The target is Replication factor A protein 3 from an unclassified member of the Closterium peracerosum-strigosum-littorale complex.

Target sequence: MDLSDPSPMVNGEQMRRFVGRKIRTVLRVVRVDPGVITAQTCDNATVTVRAVARSPWDDSQFVEVIGVPENDTTIREESSTAFGNNFDQGNYNQLCTLVHGEFHSLFLPS

Starting minibinder sequence: SRDEKIEELIEFFLKAYPGKISLEEFLEMIAEITGLSIEEVKEIFKNYAKKKPKNIPEDWLKELQ

Co-folded model of the target and the binder:
Amino acid sequence: MDLSDPSPMVNGEQMRRFVGRKIRTVLRVVRVDPGVITAQTCDNATVTVRAVARSPWDDSQFVEVIGVPENDTTIREESSTAFGNNFDQGNYNQLCTLVHGEFHSLFLPS
Amino acid sequence: SRDEKIEELIEFFLKAYPGKISLEEFLEMIAEITGLSIEEVKEIFKNYAKKKPKNIPEDWLKELQ
């Protein structure tokens, strides 16, 4: 879907401010259960994803989810993308920090 | 300078998203983050691509032409 609302990238700490709003984040998959993914954010918070399907969660160590956090630790998936098994979560956390620090006033209201 | 900060943002983005999003999505995300127009972001990205073409997916280089 190319007519989407913004989906700002967030780490686990930042996600708390976006409950009820679409976000994107790259997660490290820990366990795949039917409809439920256990994963870790780039700043090592544990989250649960209410997934649409097992793929790509069951065959990629890193997955980008676009979805809506329902609380501090749960994301309802709208879509997801495999990022493979070689992904630098440290770099991703630095990107999230830069976006919400250096560019915060340009990206978020006020 | 502002352009240098935006190029730093671009480099972090390229490390995170190579081959994972389209050029259009990339430009839109940078524009949203920076508050610049798509056209301004595209110009900055073109200049960056001239300096470091090997950091850029081949198909994106063709789209920029």

All structures and binding effects described here come from computation, not from measurement.

The first step changes the binder's L to R at position 9 and A to K at position 16. Computed binding goes down sharply. Both positions lie in the first helix, where L9 rests against the target's L98 and F103, and A16 against its F87. The variant has no reliable pose, so its contacts are unknown. Long, charged side chains probably suit these oily surfaces poorly, though either change could be responsible.

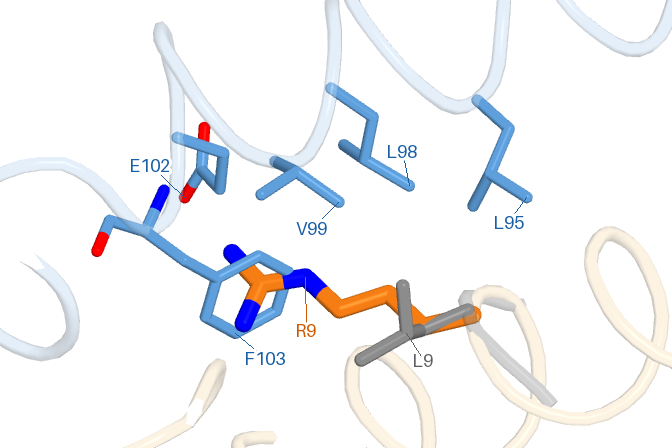
L to R at position 9, with the variant laid onto the earlier design's pose near target L98, E102 and F103; the old side chain is gray, the new one orange and target residues blue. These views use one predicted model apiece and draw its polar contacts as dashes; the text follows the consensus of the predictions, so the two can differ.

Returning to the starting design, the next step changes A to F at position 16 and E to F at position 32. The result is a much poorer predicted binder, again without a dependable pose. A bulky ring may not fit where the small A16 meets the target's F87. In the second helix, E32 lies against the target's P6, and a ring there replaces a charged, flexible side chain with a hydrophobic one.

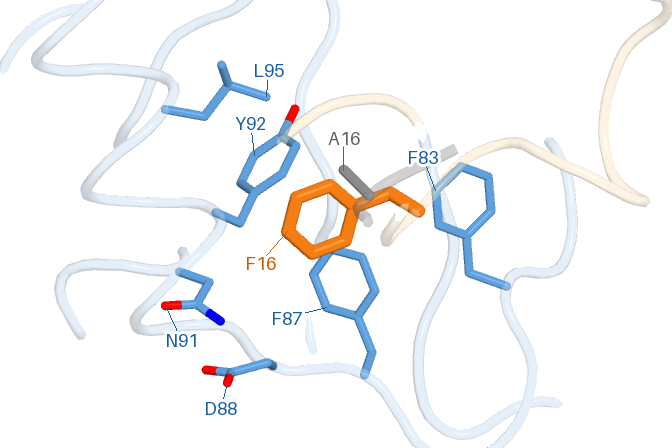
A to F at position 16, shown with target F83, F87, N91 and Y92.

Changing F to T at position 12 and Y to F at position 17 leaves computed binding about the same, and neither is kept. T12 still touches the target's Q94, L95 and L98, although this position's backbone hydrogen bond to target N91 disappears and the binder's K15 makes one instead. In the loop after the first helix, F17 lacks the hydroxyl that bonded to target E64 but stays against target M9, F83 and Y92. Neither the ring at 12 nor the hydroxyl at 17 seems essential in this setting.

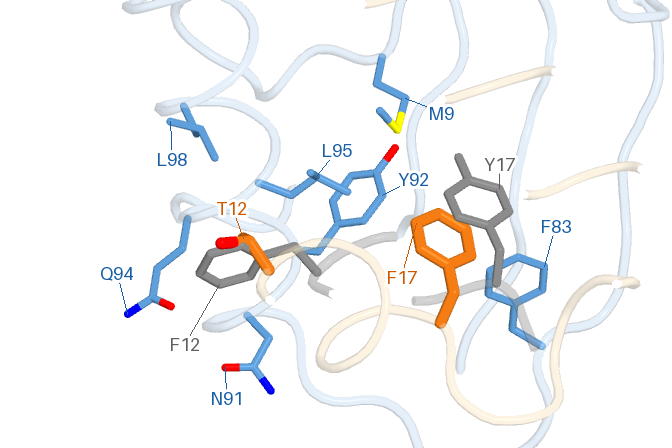
Y to F at position 17 and F to T at position 12, among target M9, F83, Y92, Q94, L95 and L98.

Next come E to I at position 32 and I to A at position 33. The predicted effect is plainly negative. I33 reaches from the second helix into a hydrophobic patch formed by the target's V99, F103 and F107, and alanine is probably too short to fill it. With no trustworthy pose, and E32 replaced too, that remains an inference.

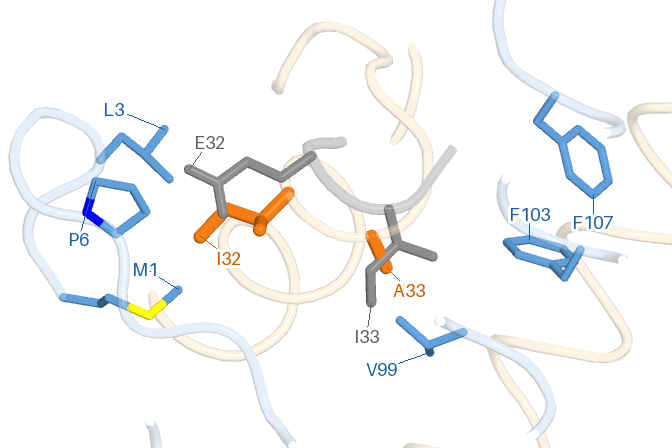
I to A at position 33 and E to I at position 32, beside target P6, V99, F103 and F107.

With E to K at position 8 and F to I at position 13, both in the first helix, computed binding clearly goes up. Position 8 has no lasting contact with the target before or after. The smaller I13 keeps the contact with target L95 and gives up target M9, which the binder's M29 now touches instead of target R24. The binder's K15 also gains a salt bridge to target D88. A more compact residue at 13 may let the helices settle differently, though the charge reversal at 8 could contribute. This becomes the best design so far.

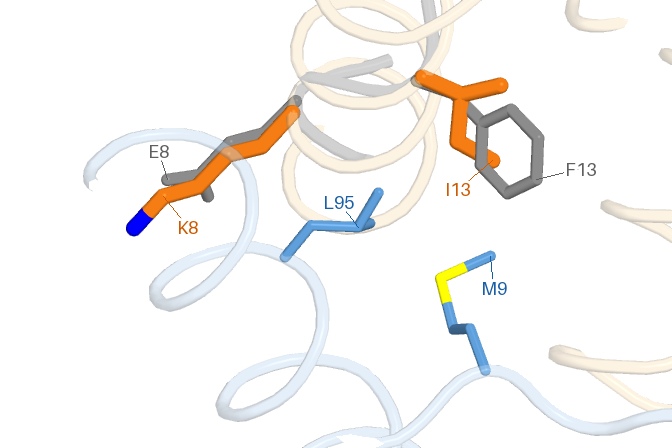
F to I at position 13 and E to K at position 8, with target M9 and L95.

On that design, the following step changes F to E at position 12 and M to L at position 29. It gives a much better predicted binder. F12 lay across the target's N91, Q94, L95 and L98, whereas E12 touches only L98. In the second helix, L29 keeps target M9 and adds R24. Elsewhere in the binder, K8 reaches target L98, and K15 and A16 engage target N91, while the salt bridge to D88 is lost.

Removing a large ring may let the first helix sit more comfortably, but T at 12 brought no gain in its earlier pairing, so the glutamate itself or the leucine may matter more. Both changes are carried forward in the new best design so far.

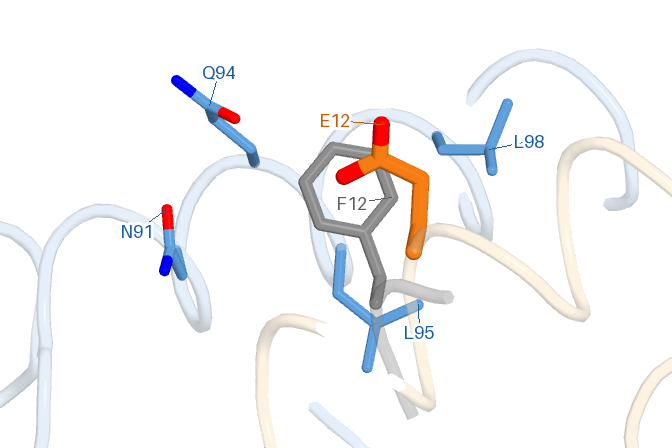
F to E at position 12, next to target N91, Q94, L95 and L98.

Y to F at position 17 is now combined with E to M at position 32. Computed binding falls steeply, and no pose can be trusted. In the best design so far, Y17 hydrogen-bonds to target E64, while E32 touches target P6 and hydrogen-bonds to the backbone of target S7. Neither new side chain can supply those bonds. Because F17 was tolerated earlier, suspicion leans toward position 32, although the surrounding design has since changed.

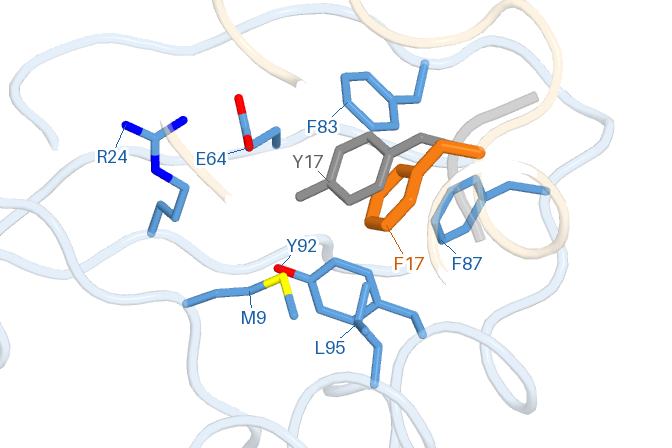
Y to F at position 17, surrounded by target E64, F83, Y92 and L95.

Another step changes E to K at position 32 and I to T at position 33, with a strongly negative predicted effect. K32 leaves the target's P6 and S7 and bonds instead to the backbone of its L3, S4 and D5. The smaller, more polar T33 keeps target V99 but loses F103. New hydrogen bonds to a probably flexible chain end may be poor compensation for the original contacts.

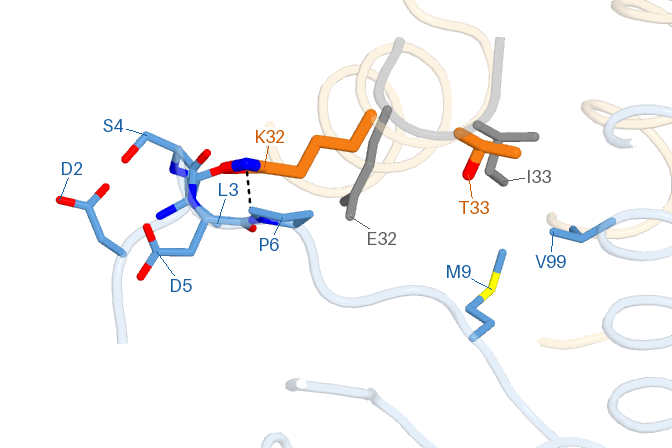
E to K at position 32 and I to T at position 33, with target L3, S4, D5, P6 and V99.

When the second helix receives E to V at position 28 and T to L at position 34, computed binding is essentially unchanged. V28 touches target M1 as the glutamate did, and L34 touches target F103 as the threonine did. The binder gains contact with target L3 but loses hydrogen bonds from K15 to target N91 and from E32 to target S7. The added hydrophobicity brings no net benefit, and the changes are dropped.

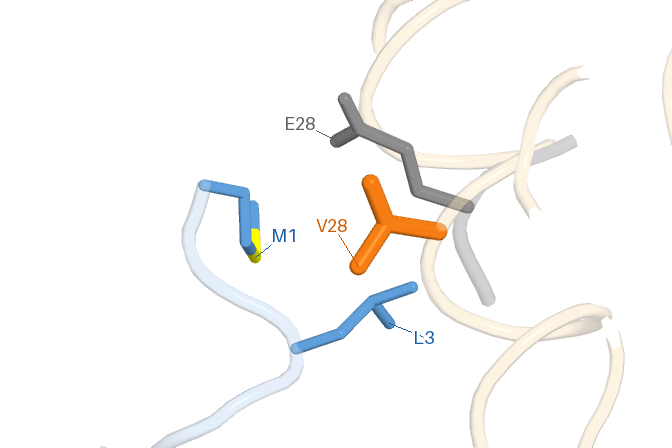
E to V at position 28, near target M1 and L3.

The next pair, I to L at position 13 and E to D at position 32, makes a far poorer predicted binder. L13 keeps target L95 and adds M9, yet the binder's K8 and L9 lose target L98, suggesting a shift of the first helix. D32 keeps its charge and its contact with target P6, but no longer bonds to S7, perhaps because it is shorter. Even conservative changes can alter a fit through shape and reach.

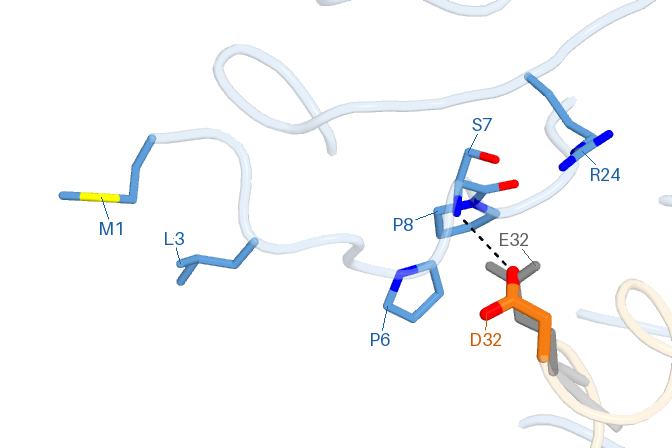
E to D at position 32, alongside target P6, S7 and P8.

L to R at position 9 returns, this time with E to Q at position 32. Computed binding drops heavily, and the model finds no convincing pose. Arginine again puts a charge where leucine met the target's L98 and F103, a likely mismatch. Glutamine retains the length of E32 but removes its charge, which may add to the loss.

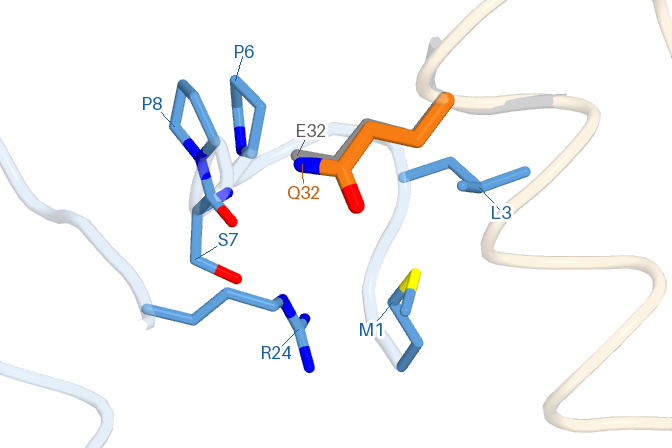
E to Q at position 32, with the variant laid onto the earlier design's pose near target P6, S7 and P8.

For K to R at position 5 with E to Y at position 32, the predicted effect is negative and large. Early in the first helix, R5 keeps the lysine's hydrogen bond to the backbone of target E102 and adds a salt bridge to that residue. Y32 spreads over target P6, P8 and F107 but loses the bond to S7. Meanwhile, the binder's K15 and K20 lose hydrogen bonds to target N91 and N86. Local gains may come at the price of a worse fit elsewhere.

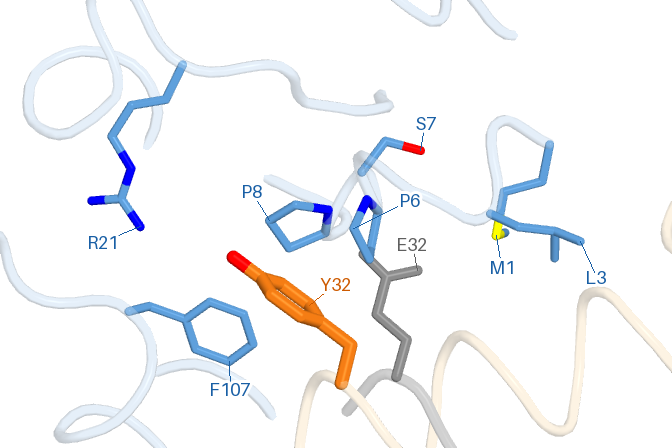
E to Y at position 32, shown with target P6, S7, P8 and F107.

The step after that changes E to A at position 25, in the second helix, and I to F at position 38, in the third. Computed binding goes down a long way. Neither position touches the target consistently, before or after, so direct contacts do not explain it. The binder's L9 loses target L98, and its K15 and A16 loosen their hold on target N91, which could reflect altered packing within the binder.

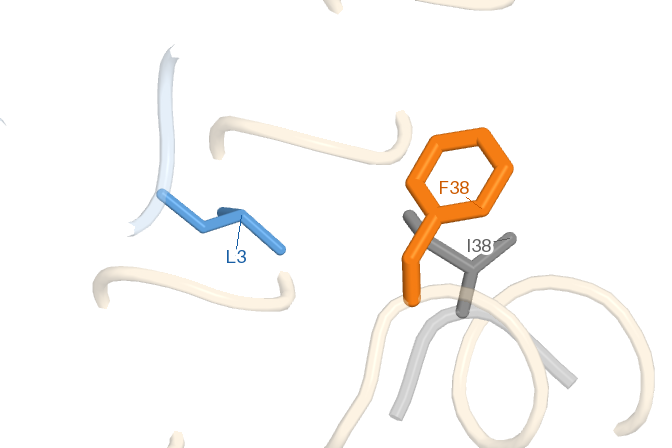
I to F at position 38, with target L3.

Combining E to Q at position 32 with T to I at position 34 yields a much poorer predicted binder. Q32 preserves the contacts with target P6 and S7 and adds M1 and L3, while I34 still meets target F103. The binder's K15 loses its backbone bond to target N91, but that also happened in the step that left V at 28 and L at 34 without penalty. The contacts offer little explanation; the missing charge at 32 or the branching of isoleucine may matter.

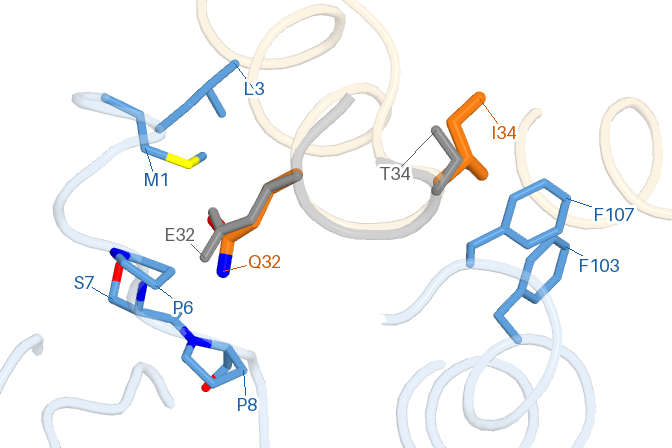
E to Q at position 32 and T to I at position 34, among target M1, L3, P6, S7 and F103.

With I to Y at position 13 and I to F at position 33, computed binding declines sharply. The binder adopts a different pose. Y13 leaves target L95 for E64 and F83, and F33 leaves target V99 and F103 for M9 and R24. Together, the rings may be too bulky for the arrangement that the isoleucines support.

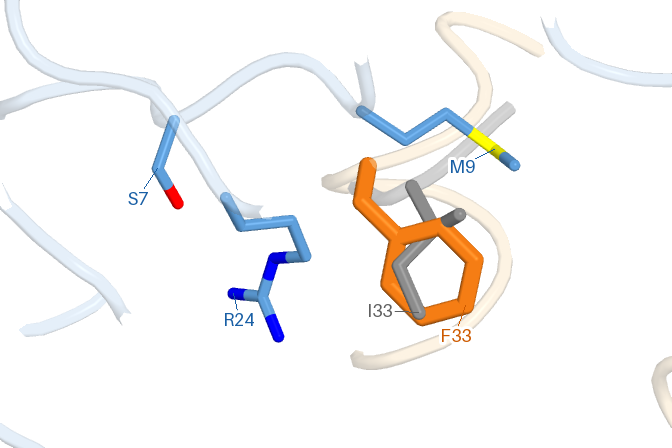
I to F at position 33, with the old binder laid onto the new pose near target S7, M9 and R24.

Changing L to N at position 9 and Y to V at position 17 has a severely negative predicted effect, and leaves the pose uncertain. Asparagine is a polar substitute for the leucine against target L98 and F103. Valine cannot bond to target E64 and is probably too small to cover target F83, Y92 and L95 as the tyrosine does.

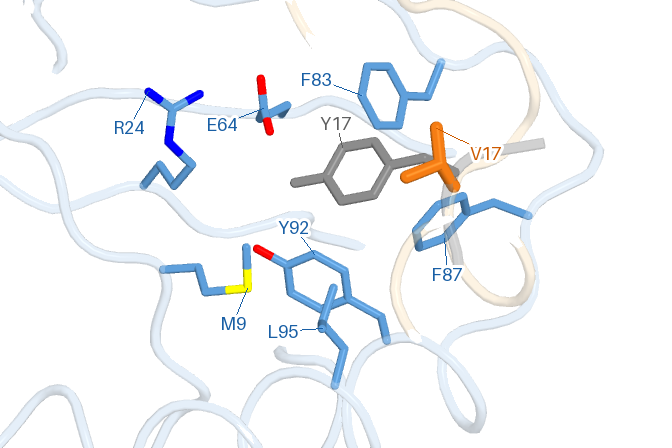
Y to V at position 17, with the variant laid onto the earlier design's pose near target E64, F83, Y92 and L95.

A further step changes L to Y at position 29 and T to R at position 34. The variant is a far poorer predicted binder with no reliable placement. Tyrosine may crowd the space that L29 occupies beside target M9 and R24. Arginine brings length and charge next to target F103, where threonine serves and leucine was tolerated.

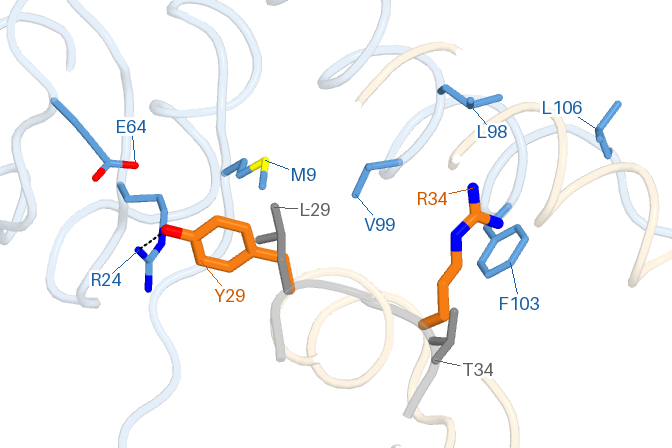
L to Y at position 29 and T to R at position 34, with target M9, R24 and F103.

With L to F at position 9 and E to F at position 32, computed binding goes down greatly, and no credible pose emerges. F9 stays hydrophobic but may be the wrong shape for the space by target L98 and F103. F32 has neither the charge of glutamate nor a side chain able to bond to target S7.

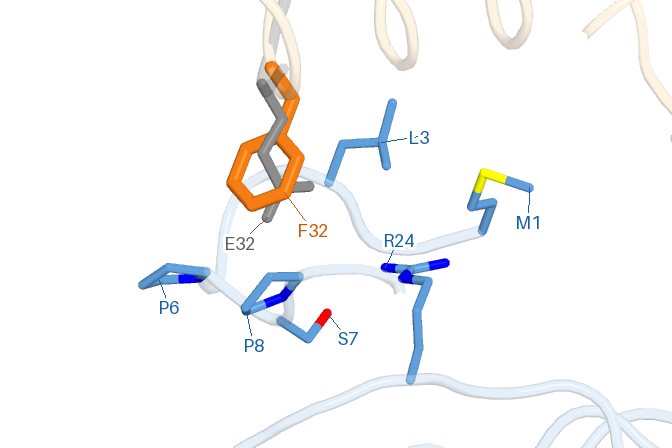
E to F at position 32, near target P6, S7 and P8.

The best design overall carries E to K at position 8, F to E at position 12, F to I at position 13 and M to L at position 29. It is a much better predicted binder than the starting design, and its interface is modelled with confidence.

Final sequence: SRDEKIEKLIEEILKAYPGKISLEEFLELIAEITGLSIEEVKEIFKNYAKKKPKNIPEDWLKELQ

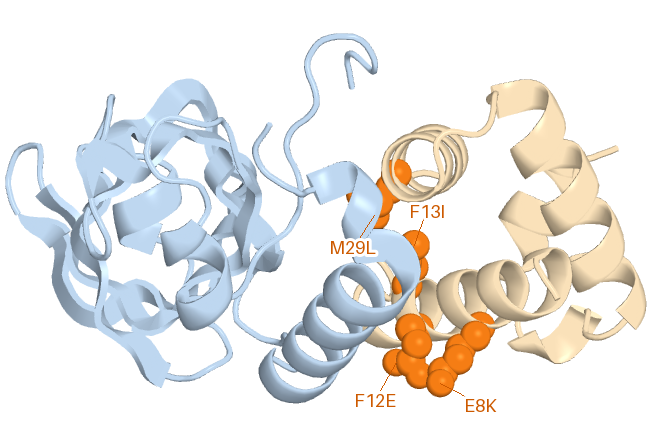
The whole final complex, with the target pale blue, the binder pale orange and side chains that differ from the start as orange spheres.

For this target, the predictions favor medium-sized aliphatic side chains at the center of the interface: binder L9 against target L98 and F103, I13 against L95, L29 against M9 and R24, and I33 against V99 and F103. They also favor a small A16 by target N91, Y92 and L95, and a ring at 17 against target F83 and Y92, with tyrosine adding a bond to E64.

Around that center, the favored binder residues are polar: K5 by target E102, K8 and E12 by L98, K15 by N91, K20 by F83 and N86, and E32 by P6 and S7. Every variant that replaced E32 was a poorer predicted binder, although each carried a second change, so no single position is proven responsible. Positions 28 and 34 tolerated V and L together without gain.

The predictions argue against charged or polar residues at 9, bulky rings at 9, 13, 16, 29 and 33, and shrinking 17 or 33. They also caution against assuming that residues away from the interface are free to change, or that extra contacts alone make a better design.